# Substitutions in an antibody Fv against an Erysipelotrichaceae DUF2187 domain-containing protein

Target, a DUF2187 domain-containing protein from Erysipelotrichaceae: MAKQFNVGDTVYFISSSVFVRKATVIRAASGFVTIKFDTNNGNDGPSGIRVRESKVYHTEKEANDVVQINKSRQQNSRKL

Starting Fv, numbered sequentially along each chain: VH: EVQLQESGTELVKPGASVKISCKASGYTSKKDGIHWVKQRPEQGLEWIGYIVPGKPFLKYNEKFKVKATLTADQSSSTAYMQLNSLTSEDSAVYFCKRGSVESGKKDYWGQGTTLTVSS VL: DIELTQSPSSLSASLGGKVTITCKASQDDEEMYGWYQHKPGKGPRLLIHYTDYLAPGIPSRFRGSGSGRDYSFSISNLEGGDIATYYCLQSDDGSTFGGGTKLEIK

Folding the sequences together gives this model.
């Protein structure tokens, strides 16, 4: 099932295969989404970064499940 | 507050191996990676790799994939980096750190381990 | 592998002034960029993450910007404590540092 993202969606972004961070979609485009992180207290930056749509999930559980799969695939590798 | 304590300065002969430790104290998240960075005065900073302890996940800079081996002991909150077949090019300050750009969190750095490889 | 070309390699500026450092990526990908300050005898210090977010506790006279392959970092109201080497960093499934910029203040 294709992932669909709308402006305003709460999403969970995976960086470096294992780091999950909650964010809000502020722009959606083909193959990419621009997300803004909730926890930028006191910072004066603008807000969005463009990331690959494939790294973004609608629920924390989905994102955490993917992290566990990524860890399991590396654990099965014979060489690192 | 998280504090990272590295093992002390090392003086070693060419061809030897060394294992540098990085022990965390204070609150740490099992989701935070432990990164290793090499610093030489004329060559700047180079990222070596990271390890996420527990059910470990590792990533190496290809340049260091043979030179370095990253391990961790979650029960002691200690990460290790072993450097093999030492040469003068391995003389550097080695930092461990937790946090980074990808996590969006404050960095915590060890004090650095100075490694001198001399004949 | 991404490569970062940082410019200039060194610069000199006056107290109270402003400097700008650039970092050009070899390819256009995700906007996962940051900037570090490194002083001799100390661990590096994260200043900027996610291109233009200030790290916790960093004053707003440090600023980041950029998109695509082109990123900039500036320091306004330069202080003596800003003497350091500055590095851009791209982080995705790994990390790459730029070559560094040595800042002197006269």
């Amino acid at each position: 099932m294709a992932k669909q993202f709308n402006v305003g969606d709460t999403v969970y972004f995976i960086s470096s295969s294992v780091f999950v961070r909650k964010a809000t979609v502020i722009r959606a485009a083909s193959g990419f989404v621009t997300i803004k992180f909730d926890t930028n207290n006191g910072n004066d930056g603008p807000s969005g970064i463009r990331v690959r749509e494939s790294k973004v999930y609608h629920t924390e559980k989905e994102a955490n499940d993917v992290v566990q799969i990524n860890k399991s695939r590396q654990q099965n590798s014979r060489k690192l | 507050e998280v504090q990272l304590q590295e093992s002390g300065t090392e003086l070693v002969k060419p061809g030897a191996s060394v294992k540098i430790s990085c022990k965390a104290s204070g609150y740490t998240s099992k989701k935070d990676g432990i990164h290793w960075v090499k610093q030489r005065p004329e060559q700047g900073l180079e990222w070596i790799g990271y390890i996420v302890p527990g059910k470990p996940f590792l990533k190496y800079n290809e340049k260091f994939k043979v030179k370095a081996t990253l391990t961790a002991d979650q029960s002691s909150s200690t990460a290790y980096m072993q450097l093999n077949s030492l040469t003068s090019e391995d003389s550097a300050v080695y930092f461990c750190k937790r946090g980074s750009v990808e996590s969006g969190k404050k960095d915590y750095w060890g004090q650095g381990t100075t490694l001198t490889v001399s004949s | 592998d991404i490569e970062l070309t940082q410019s200039p390699s060194s610069l000199s500026a006056s107290l109270g002034g402003k400097v700008t450092i650039t970092c050009k990526a070899s390819q256009d990908d995700e906007e996962m960029y940051g900037w570090y300050q490194h002083k001799p005898g100390k661990g590096p210090r994260l200043l900027i993450h996610y291109t233009d977010y200030l790290a916790p506790g960093i004053p707003s006279r440090f600023r980041g910007s950029g998109s695509g392959r082109d990123y900039s970092f500036s320091i306004s109201n330069l202080e003596g404590g800003d003497i350091a080497t500055y590095y851009c960093l791209q982080s995705d499934d790994g990390s790459t540092f730029g070559g560094g910029t040595k800042l002197e203040i006269k």

All structures and binding effects here are computational predictions that experiments would have to confirm.

## Round 1: heavy-chain Ser103→Arg / light-chain Tyr53→Lys

This pair ranked lower than the starting design, which remained the current lead. Light-chain Tyr53, in CDR-L2, had rested against target Asn40, while heavy-chain Ser103 in CDR-H3 had no stable contact. The variant could not be placed reliably on the target, so either the lost ring or the added positive charge may have mattered.

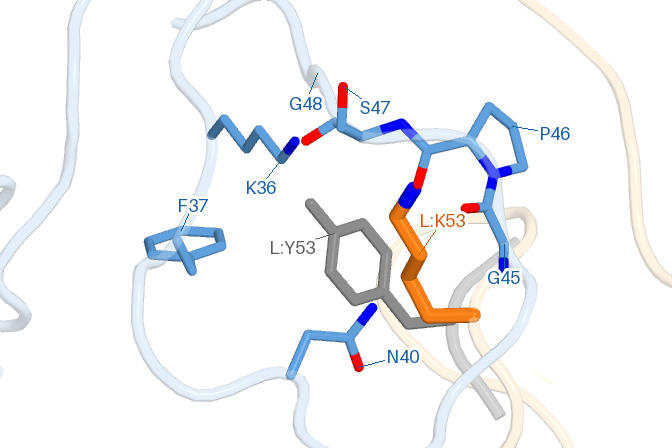
Light-chain Tyr53→Lys overlaid on the earlier pose near target Phe37 and Asn40, with the old side chain gray, the new one orange and the target blue. Only one of the repeated predictions is pictured each time, with dashes for its possible hydrogen bonds; the text goes by what most predictions agree on, which may be fewer bonds.

## Round 2: heavy-chain Gly104→Arg / light-chain Asp29→Ile / light-chain Glu31→Asp

These substitutions also ranked lower, with no dependable pose. In CDR-L1, Asp29 had formed a salt bridge with target Arg52, which isoleucine cannot make. Light-chain Glu31 had lain against target Ile49 and Arg50, hydrogen-bonding to the latter's backbone. Heavy-chain Gly104 had no lasting contact.

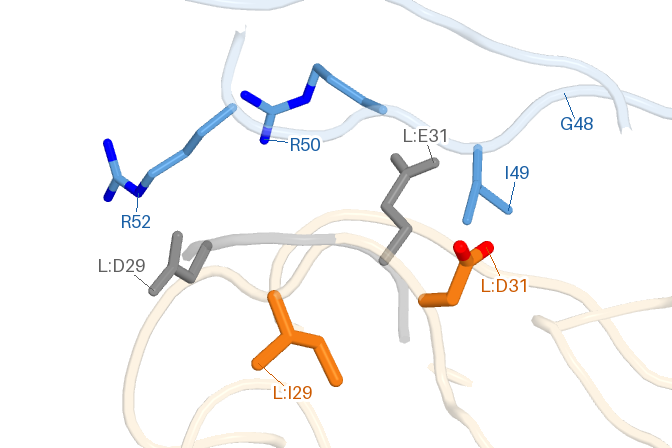
Light-chain Glu31→Asp and Asp29→Ile overlaid on the earlier pose beside target Ile49, Arg50 and Arg52.

## Round 3: heavy-chain Glu102→Gln / light-chain Tyr53→Arg

The variant ranked below the current lead. Heavy-chain Glu102 had packed against target Phe19, and light-chain Tyr53 against target Asn40. Its binding mode was uncertain, but both substitutions made the Fv more positive, which may suit this arginine- and lysine-bearing surface poorly.

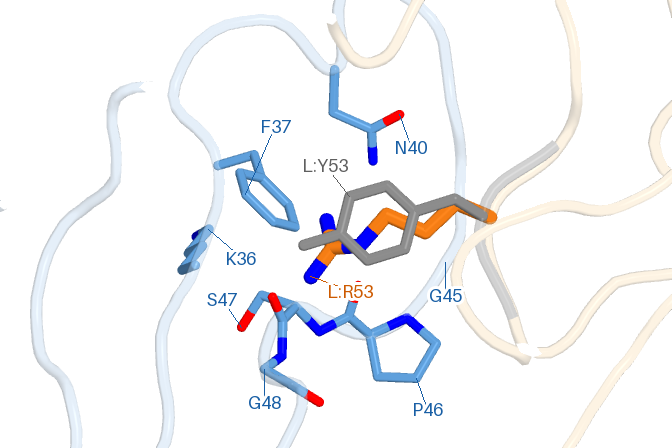
Light-chain Tyr53→Arg overlaid on the earlier pose near target Phe37, Asn40 and Pro46.

## Round 4: heavy-chain Glu102→Gln / light-chain Glu30→Ser

Removing these two acids gave a lower rank. Light-chain Glu30 had contacted target Val51, bonded to the Arg52 backbone and paired with the charge of Lys55, while heavy-chain Glu102 had leaned on target Phe19. No trustworthy pose emerged to show which change counted.

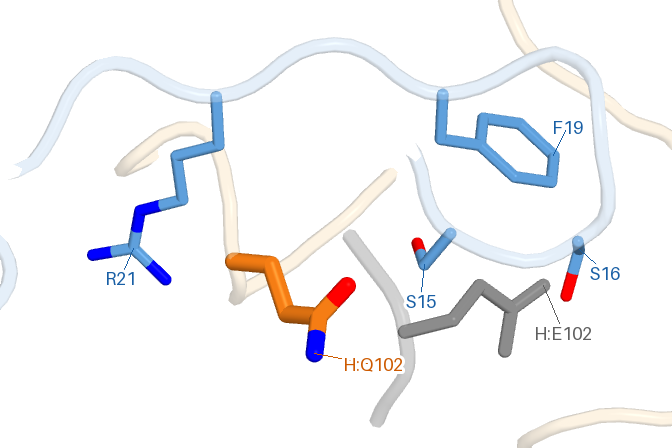
Heavy-chain Glu102→Gln overlaid on the earlier pose near target Ser15, Phe19 and Arg21.

## Round 5: heavy-chain Lys105→Ser / light-chain Glu30→Ser

This combination ranked higher and became the current lead. Light-chain Ser30 gave up the salt bridge to target Lys55 but kept the Val51 contact and the hydrogen bond to the Arg52 backbone, so a short hydroxyl side chain seemed sufficient. Heavy-chain position 105 made no steady contact with either side chain.

Elsewhere, light-chain Asp52 gained a hydrogen bond to target Ser47 and light-chain Tyr53 met target Asn43 and Asp44, while light-chain Asp29 lost its backbone bond to target Arg50. Unlike round 4, this pair kept heavy-chain Glu102 and preserved net charge, either of which could explain the difference.

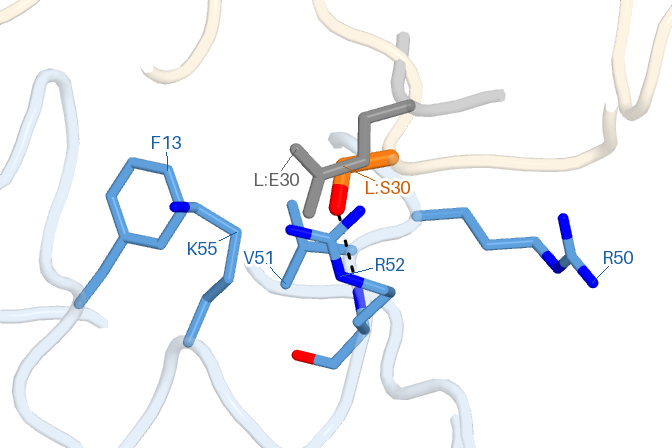
Light-chain Glu30→Ser beside target Val51, Arg52 and Lys55.

## Round 6: heavy-chain Leu58→Ile / heavy-chain Val101→Ile

The two isoleucines ranked far lower than the new lead. Heavy-chain Leu58 had only grazed target Gln74, and heavy-chain Val101 had just brushed target Arg21. Such marginal contacts did not explain why the variant lacked a reliable pose.

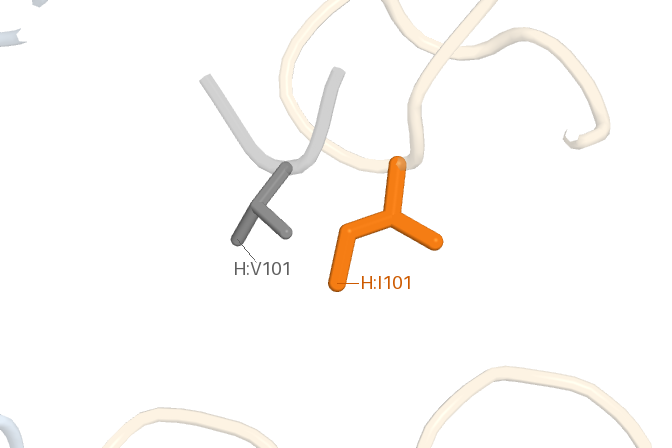
Heavy-chain Val101→Ile overlaid on the earlier pose, with no target residue near enough to draw.

## Round 7: heavy-chain Phe57→Tyr / light-chain Ser30→Asn / light-chain Tyr50→Thr

This set ranked much lower and could not be placed with confidence. Heavy-chain Phe57, in CDR-H2, had nestled among target Ser17, Val18, Asn70, Lys71 and Gln74, where an extra hydroxyl might not fit. Light-chain Tyr50 had covered target Phe37 and Ile49, a hard task for the smaller threonine. Asparagine could also have disturbed the bond from light-chain Ser30 to the target backbone.

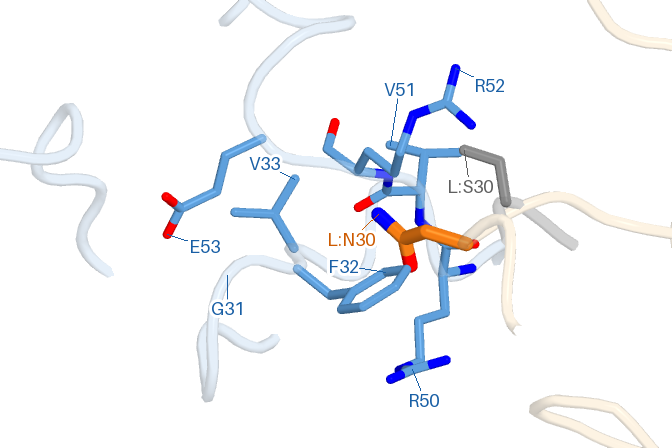
Light-chain Ser30→Asn overlaid on the earlier pose near target Arg50, Val51 and Arg52.

## Round 8: heavy-chain Glu102→Gln / light-chain Asp29→Ile

Together these ranked far below the current lead, leaving the pose unresolved. Heavy-chain Glu102 had by now been hydrogen-bonding to target Ser15 and Ser16 and, through its backbone, to Arg21. Light-chain Asp29 had still paired with target Arg52. Every variant carrying either substitution ranked lower, suggesting that these acids were useful, though neither was changed alone.

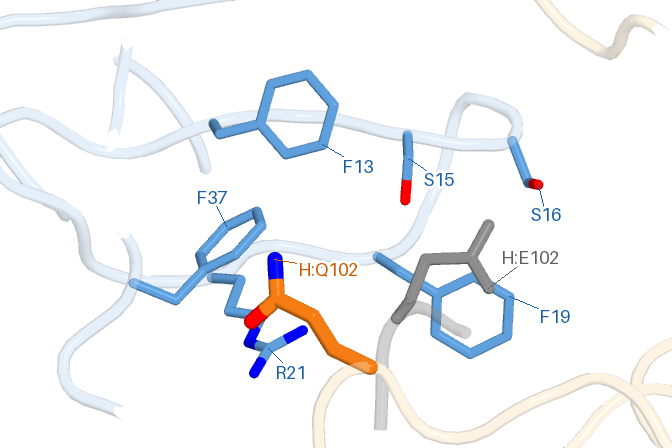
Heavy-chain Glu102→Gln overlaid on the earlier pose among target Ser15, Ser16, Phe19 and Arg21.

## Round 9: light-chain Ser30→Phe / light-chain Asp93→Asn

The design ranked far lower, with no credible pose. Phenylalanine lacks the hydroxyl with which light-chain Ser30 had bonded to the target's Arg52 backbone, and it adds considerable bulk. In CDR-L3, Asp93 had bonded to the backbone of target Ser17, a link that a neutral amide might weaken.

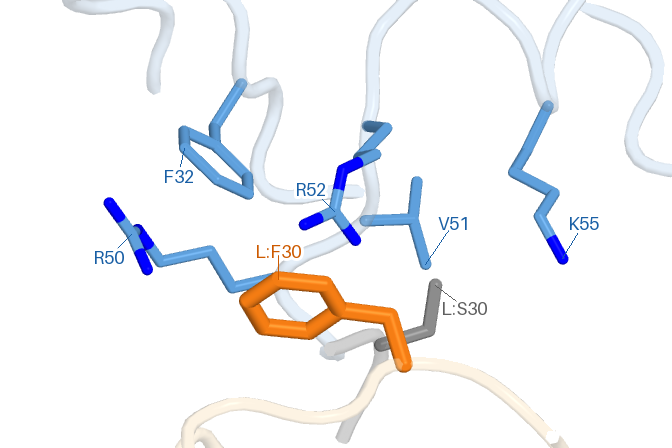
Light-chain Ser30→Phe near target Val51, Arg52 and Lys55.

## Round 10: light-chain Tyr53→Phe / light-chain Asp92→Tyr

A much lower rank followed, again without a secure pose. Light-chain Tyr53 had lain along target Asn43, Asp44 and Gly45, and phenylalanine kept its ring. Light-chain Asp92 had formed backbone hydrogen bonds with target Ser16 and a salt bridge with target Lys55. Trading that carboxylate for a large ring seemed the likelier cause.

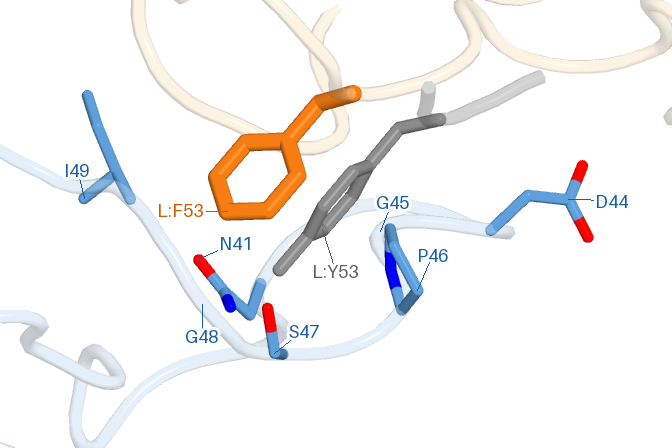
Light-chain Tyr53→Phe beside target Asp44, Gly45 and Pro46.

## Round 11: heavy-chain Leu58→Ile / heavy-chain Val101→Ile / light-chain Glu31→Asp

This trio ranked higher, and all three substitutions passed into the current lead. Light-chain Asp31 kept the packing and backbone pairing with target Arg50 and added a salt bridge to it. Heavy-chain Ile58 made a backbone hydrogen bond to target Gln74, while heavy-chain Ile101 had no steady partner. The pose shifted, bringing heavy-chain Tyr50 to target Ser17 and heavy-chain Val52 to target Val18. Heavy-chain Glu102 gained target Phe13 but lost Phe19 and its bond to Ser15.

Round 6 had differed only in lacking Glu31→Asp, so that substitution made the difference in this background, perhaps because the shorter acid met target Arg50 better. It had not been enough alongside the other changes of round 2.

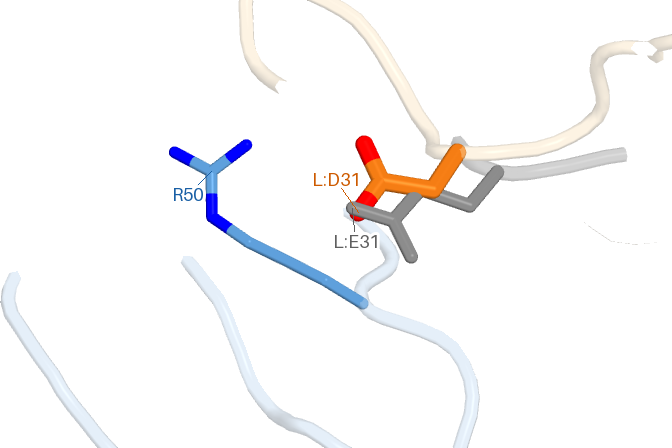
Light-chain Glu31→Asp beside target Arg50.

## Round 12: heavy-chain Lys31→Leu / heavy-chain Gly104→Gln / light-chain Met32→Tyr

These three ranked far lower and gave no reliable pose. Heavy-chain Lys31 had touched target Asn41, and heavy-chain Gly104 had made a backbone bond to target Asn43 that may have relied on glycine's flexibility. Light-chain Met32 had packed against target Phe13 and Ile49, nonpolar surroundings where a tyrosine hydroxyl could be costly.

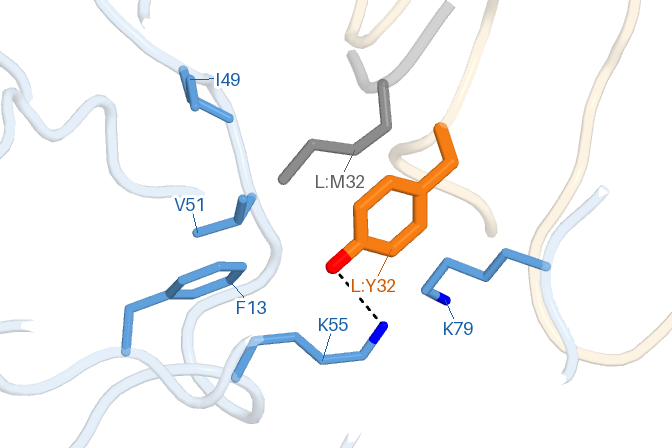
Light-chain Met32→Tyr near target Phe13, Ile49 and Val51.

## Round 13: light-chain Ser30→Gln / light-chain Tyr53→Arg

The pair ranked far beneath the current lead, and its placement was uncertain. Light-chain Ser30 had still contacted target Val51 and the Arg52 backbone, but length alone was a weak explanation, since glutamate had once fitted there. Light-chain Tyr53 had packed against target Gly45 and Pro46, a loop surface that probably suited a flat ring better than a flexible cation.

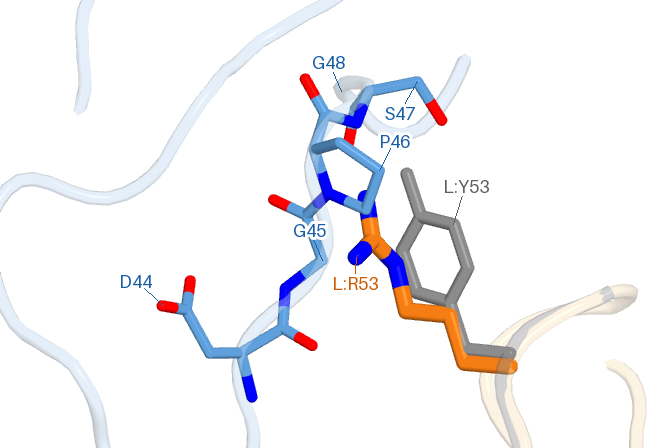
Light-chain Tyr53→Arg overlaid on the earlier pose beside target Asp44, Gly45 and Pro46.

## Round 14: heavy-chain Pro53→Val / light-chain Met32→Phe

This variant ranked higher and took over as the current lead. Where methionine had reached only target Phe13 and Ile49, light-chain Phe32 also contacted Phe37 and Val51, apparently filling the hydrophobic patch more completely. Heavy-chain position 53 had no steady contact before or after, though releasing the proline might have altered CDR-H2, so credit could not be divided. Heavy-chain Lys55 gained packing against target Lys71, and heavy-chain Glu102 lost a bond to the target's Ser16 backbone.

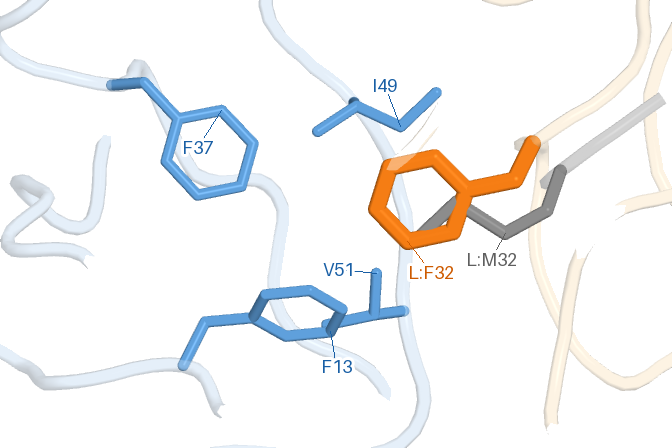
Light-chain Met32→Phe among target Phe13, Phe37, Ile49 and Val51.

## Round 15: heavy-chain Ser103→Asn / light-chain Phe32→Trp

Enlarging both side chains ranked much lower and left no convincing pose. Tryptophan may have been too large for the patch that light-chain Phe32 had occupied. Heavy-chain Ser103 had formed a backbone hydrogen bond to target Arg21, which asparagine could have disturbed.

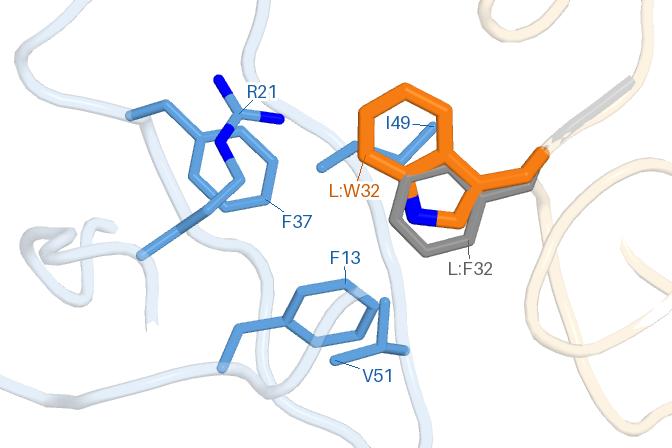
Light-chain Phe32→Trp overlaid on the earlier pose among target Phe13, Phe37, Ile49 and Val51.

## Round 16: heavy-chain Ser103→Trp / light-chain Asp31→Tyr

These aromatic substitutions ranked far lower. The pose shifted, and light-chain Tyr31 lay against target Val51 and Lys55, abandoning Ile49 and the backbone pairing with Arg50. Heavy-chain Trp103 touched target Asp44, but both it and heavy-chain Glu102 lost their backbone bonds to target Arg21. The new contacts, including one from heavy-chain Tyr60 to target Arg78, apparently did not compensate.

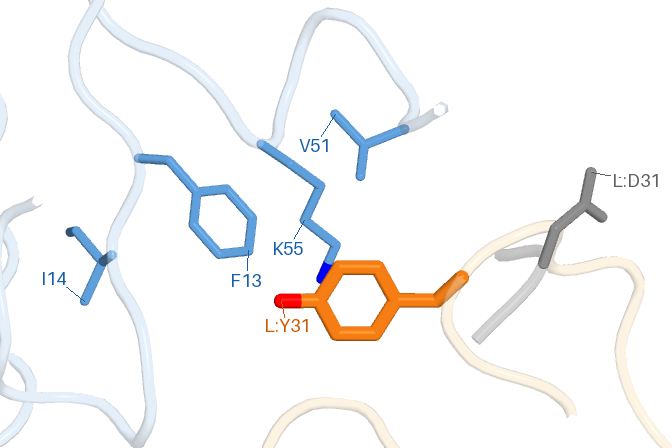
Light-chain Asp31→Tyr near target Val51 and Lys55, with the earlier binder overlaid on the new pose.

## Round 17: heavy-chain Tyr50→Arg / heavy-chain Ser103→Lys

The two basic residues also ranked far lower. Heavy-chain Arg50 still touched target Ser16 but lacked the tyrosine's hydrogen bonds to Ser17 and the Ser16 backbone. Heavy-chain Lys103 exchanged the bond to target Arg21 for one to the Asp44 backbone, with packing on Asp44 and Ile49. Heavy-chain Lys55 lost target Phe19 and Lys71, suggesting that CDR-H2 had loosened.

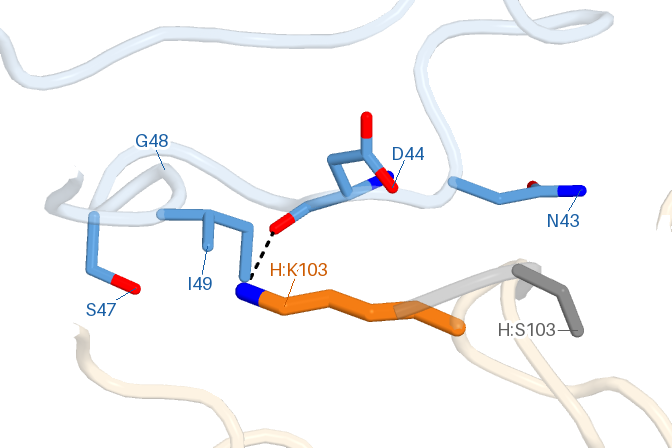
Heavy-chain Ser103→Lys near target Asp44 and Ile49, with the earlier binder overlaid on the new pose.

## Round 18: heavy-chain Tyr50→Phe / light-chain Phe32→Tyr

Removing one hydroxyl and adding another ranked far below the current lead. Heavy-chain Phe50 stayed against target Ser16 but could not make the tyrosine's hydrogen bonds. Light-chain Tyr32 kept only target Ile49 of its four partners. The pose shifted, and heavy-chain Lys55 again lost target Phe19 and Lys71. Each position seemed to need its previous polarity, although the effects were not separated.

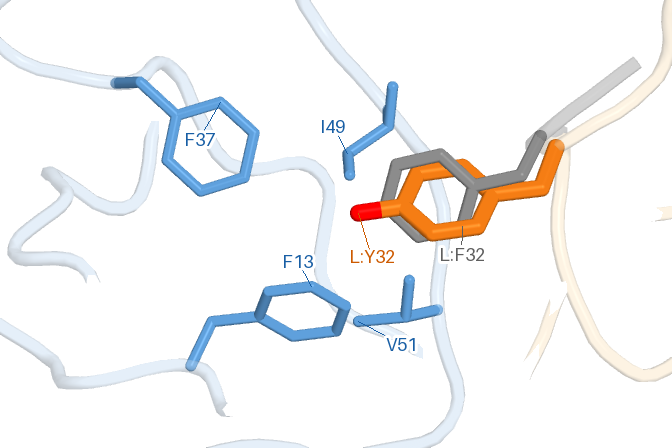
Light-chain Phe32→Tyr near target Phe13, Phe37, Ile49 and Val51.

## The final design and what the target favored

The round 14 design was the best overall and ranked far higher than the start, with a moderately confident predicted interface. It carried heavy-chain Pro53→Val / Leu58→Ile / Val101→Ile / Lys105→Ser and light-chain Glu30→Ser / Glu31→Asp / Met32→Phe.

Final sequence: VH: EVQLQESGTELVKPGASVKISCKASGYTSKKDGIHWVKQRPEQGLEWIGYIVVGKPFIKYNEKFKVKATLTADQSSSTAYMQLNSLTSEDSAVYFCKRGSIESGSKDYWGQGTTLTVSS VL: DIELTQSPSSLSASLGGKVTITCKASQDDSDFYGWYQHKPGKGPRLLIHYTDYLAPGIPSRFRGSGSGRDYSFSISNLEGGDIATYYCLQSDDGSTFGGGTKLEIK

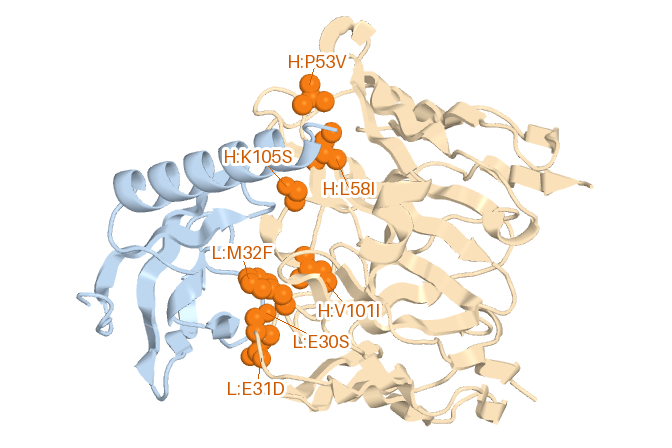
The final complex, with the target pale blue, the binder pale orange and side chains that differ from the start shown as orange spheres.

The predictions favored a hydrophobic center bordered by acids. Light-chain Phe32 covered target Phe13, Phe37, Ile49 and Val51, while light-chain Asp28, Asp29 and Asp92 paired with target Arg50, Arg52 and Lys55, respectively. A small serine suited light-chain position 30, and aspartate at 31 held backbone pairing with target Arg50, although its salt bridge did not persist. Light-chain Tyr50 met target Arg21 and Ile49, and light-chain Tyr53 lay along the target's Asp44–Pro46 loop.

In the heavy chain, the models favored the Tyr50 hydroxyl toward target Ser16 and Ser17, with Val52, Lys55 and Phe57 packing around target Val18 and Phe57 also reaching the Asn70–Gln74 helix. Heavy-chain Glu102 and Ser103 held target Arg21 through their backbones.

The predictions disfavored tyrosine or tryptophan at light-chain 32, basic residues at light-chain 53, larger side chains at heavy-chain 103 and 104, and loss of the acids at heavy-chain 102 or light-chain 29, 31 and 92. Because substitutions always came in groups, these preferences remain inferences.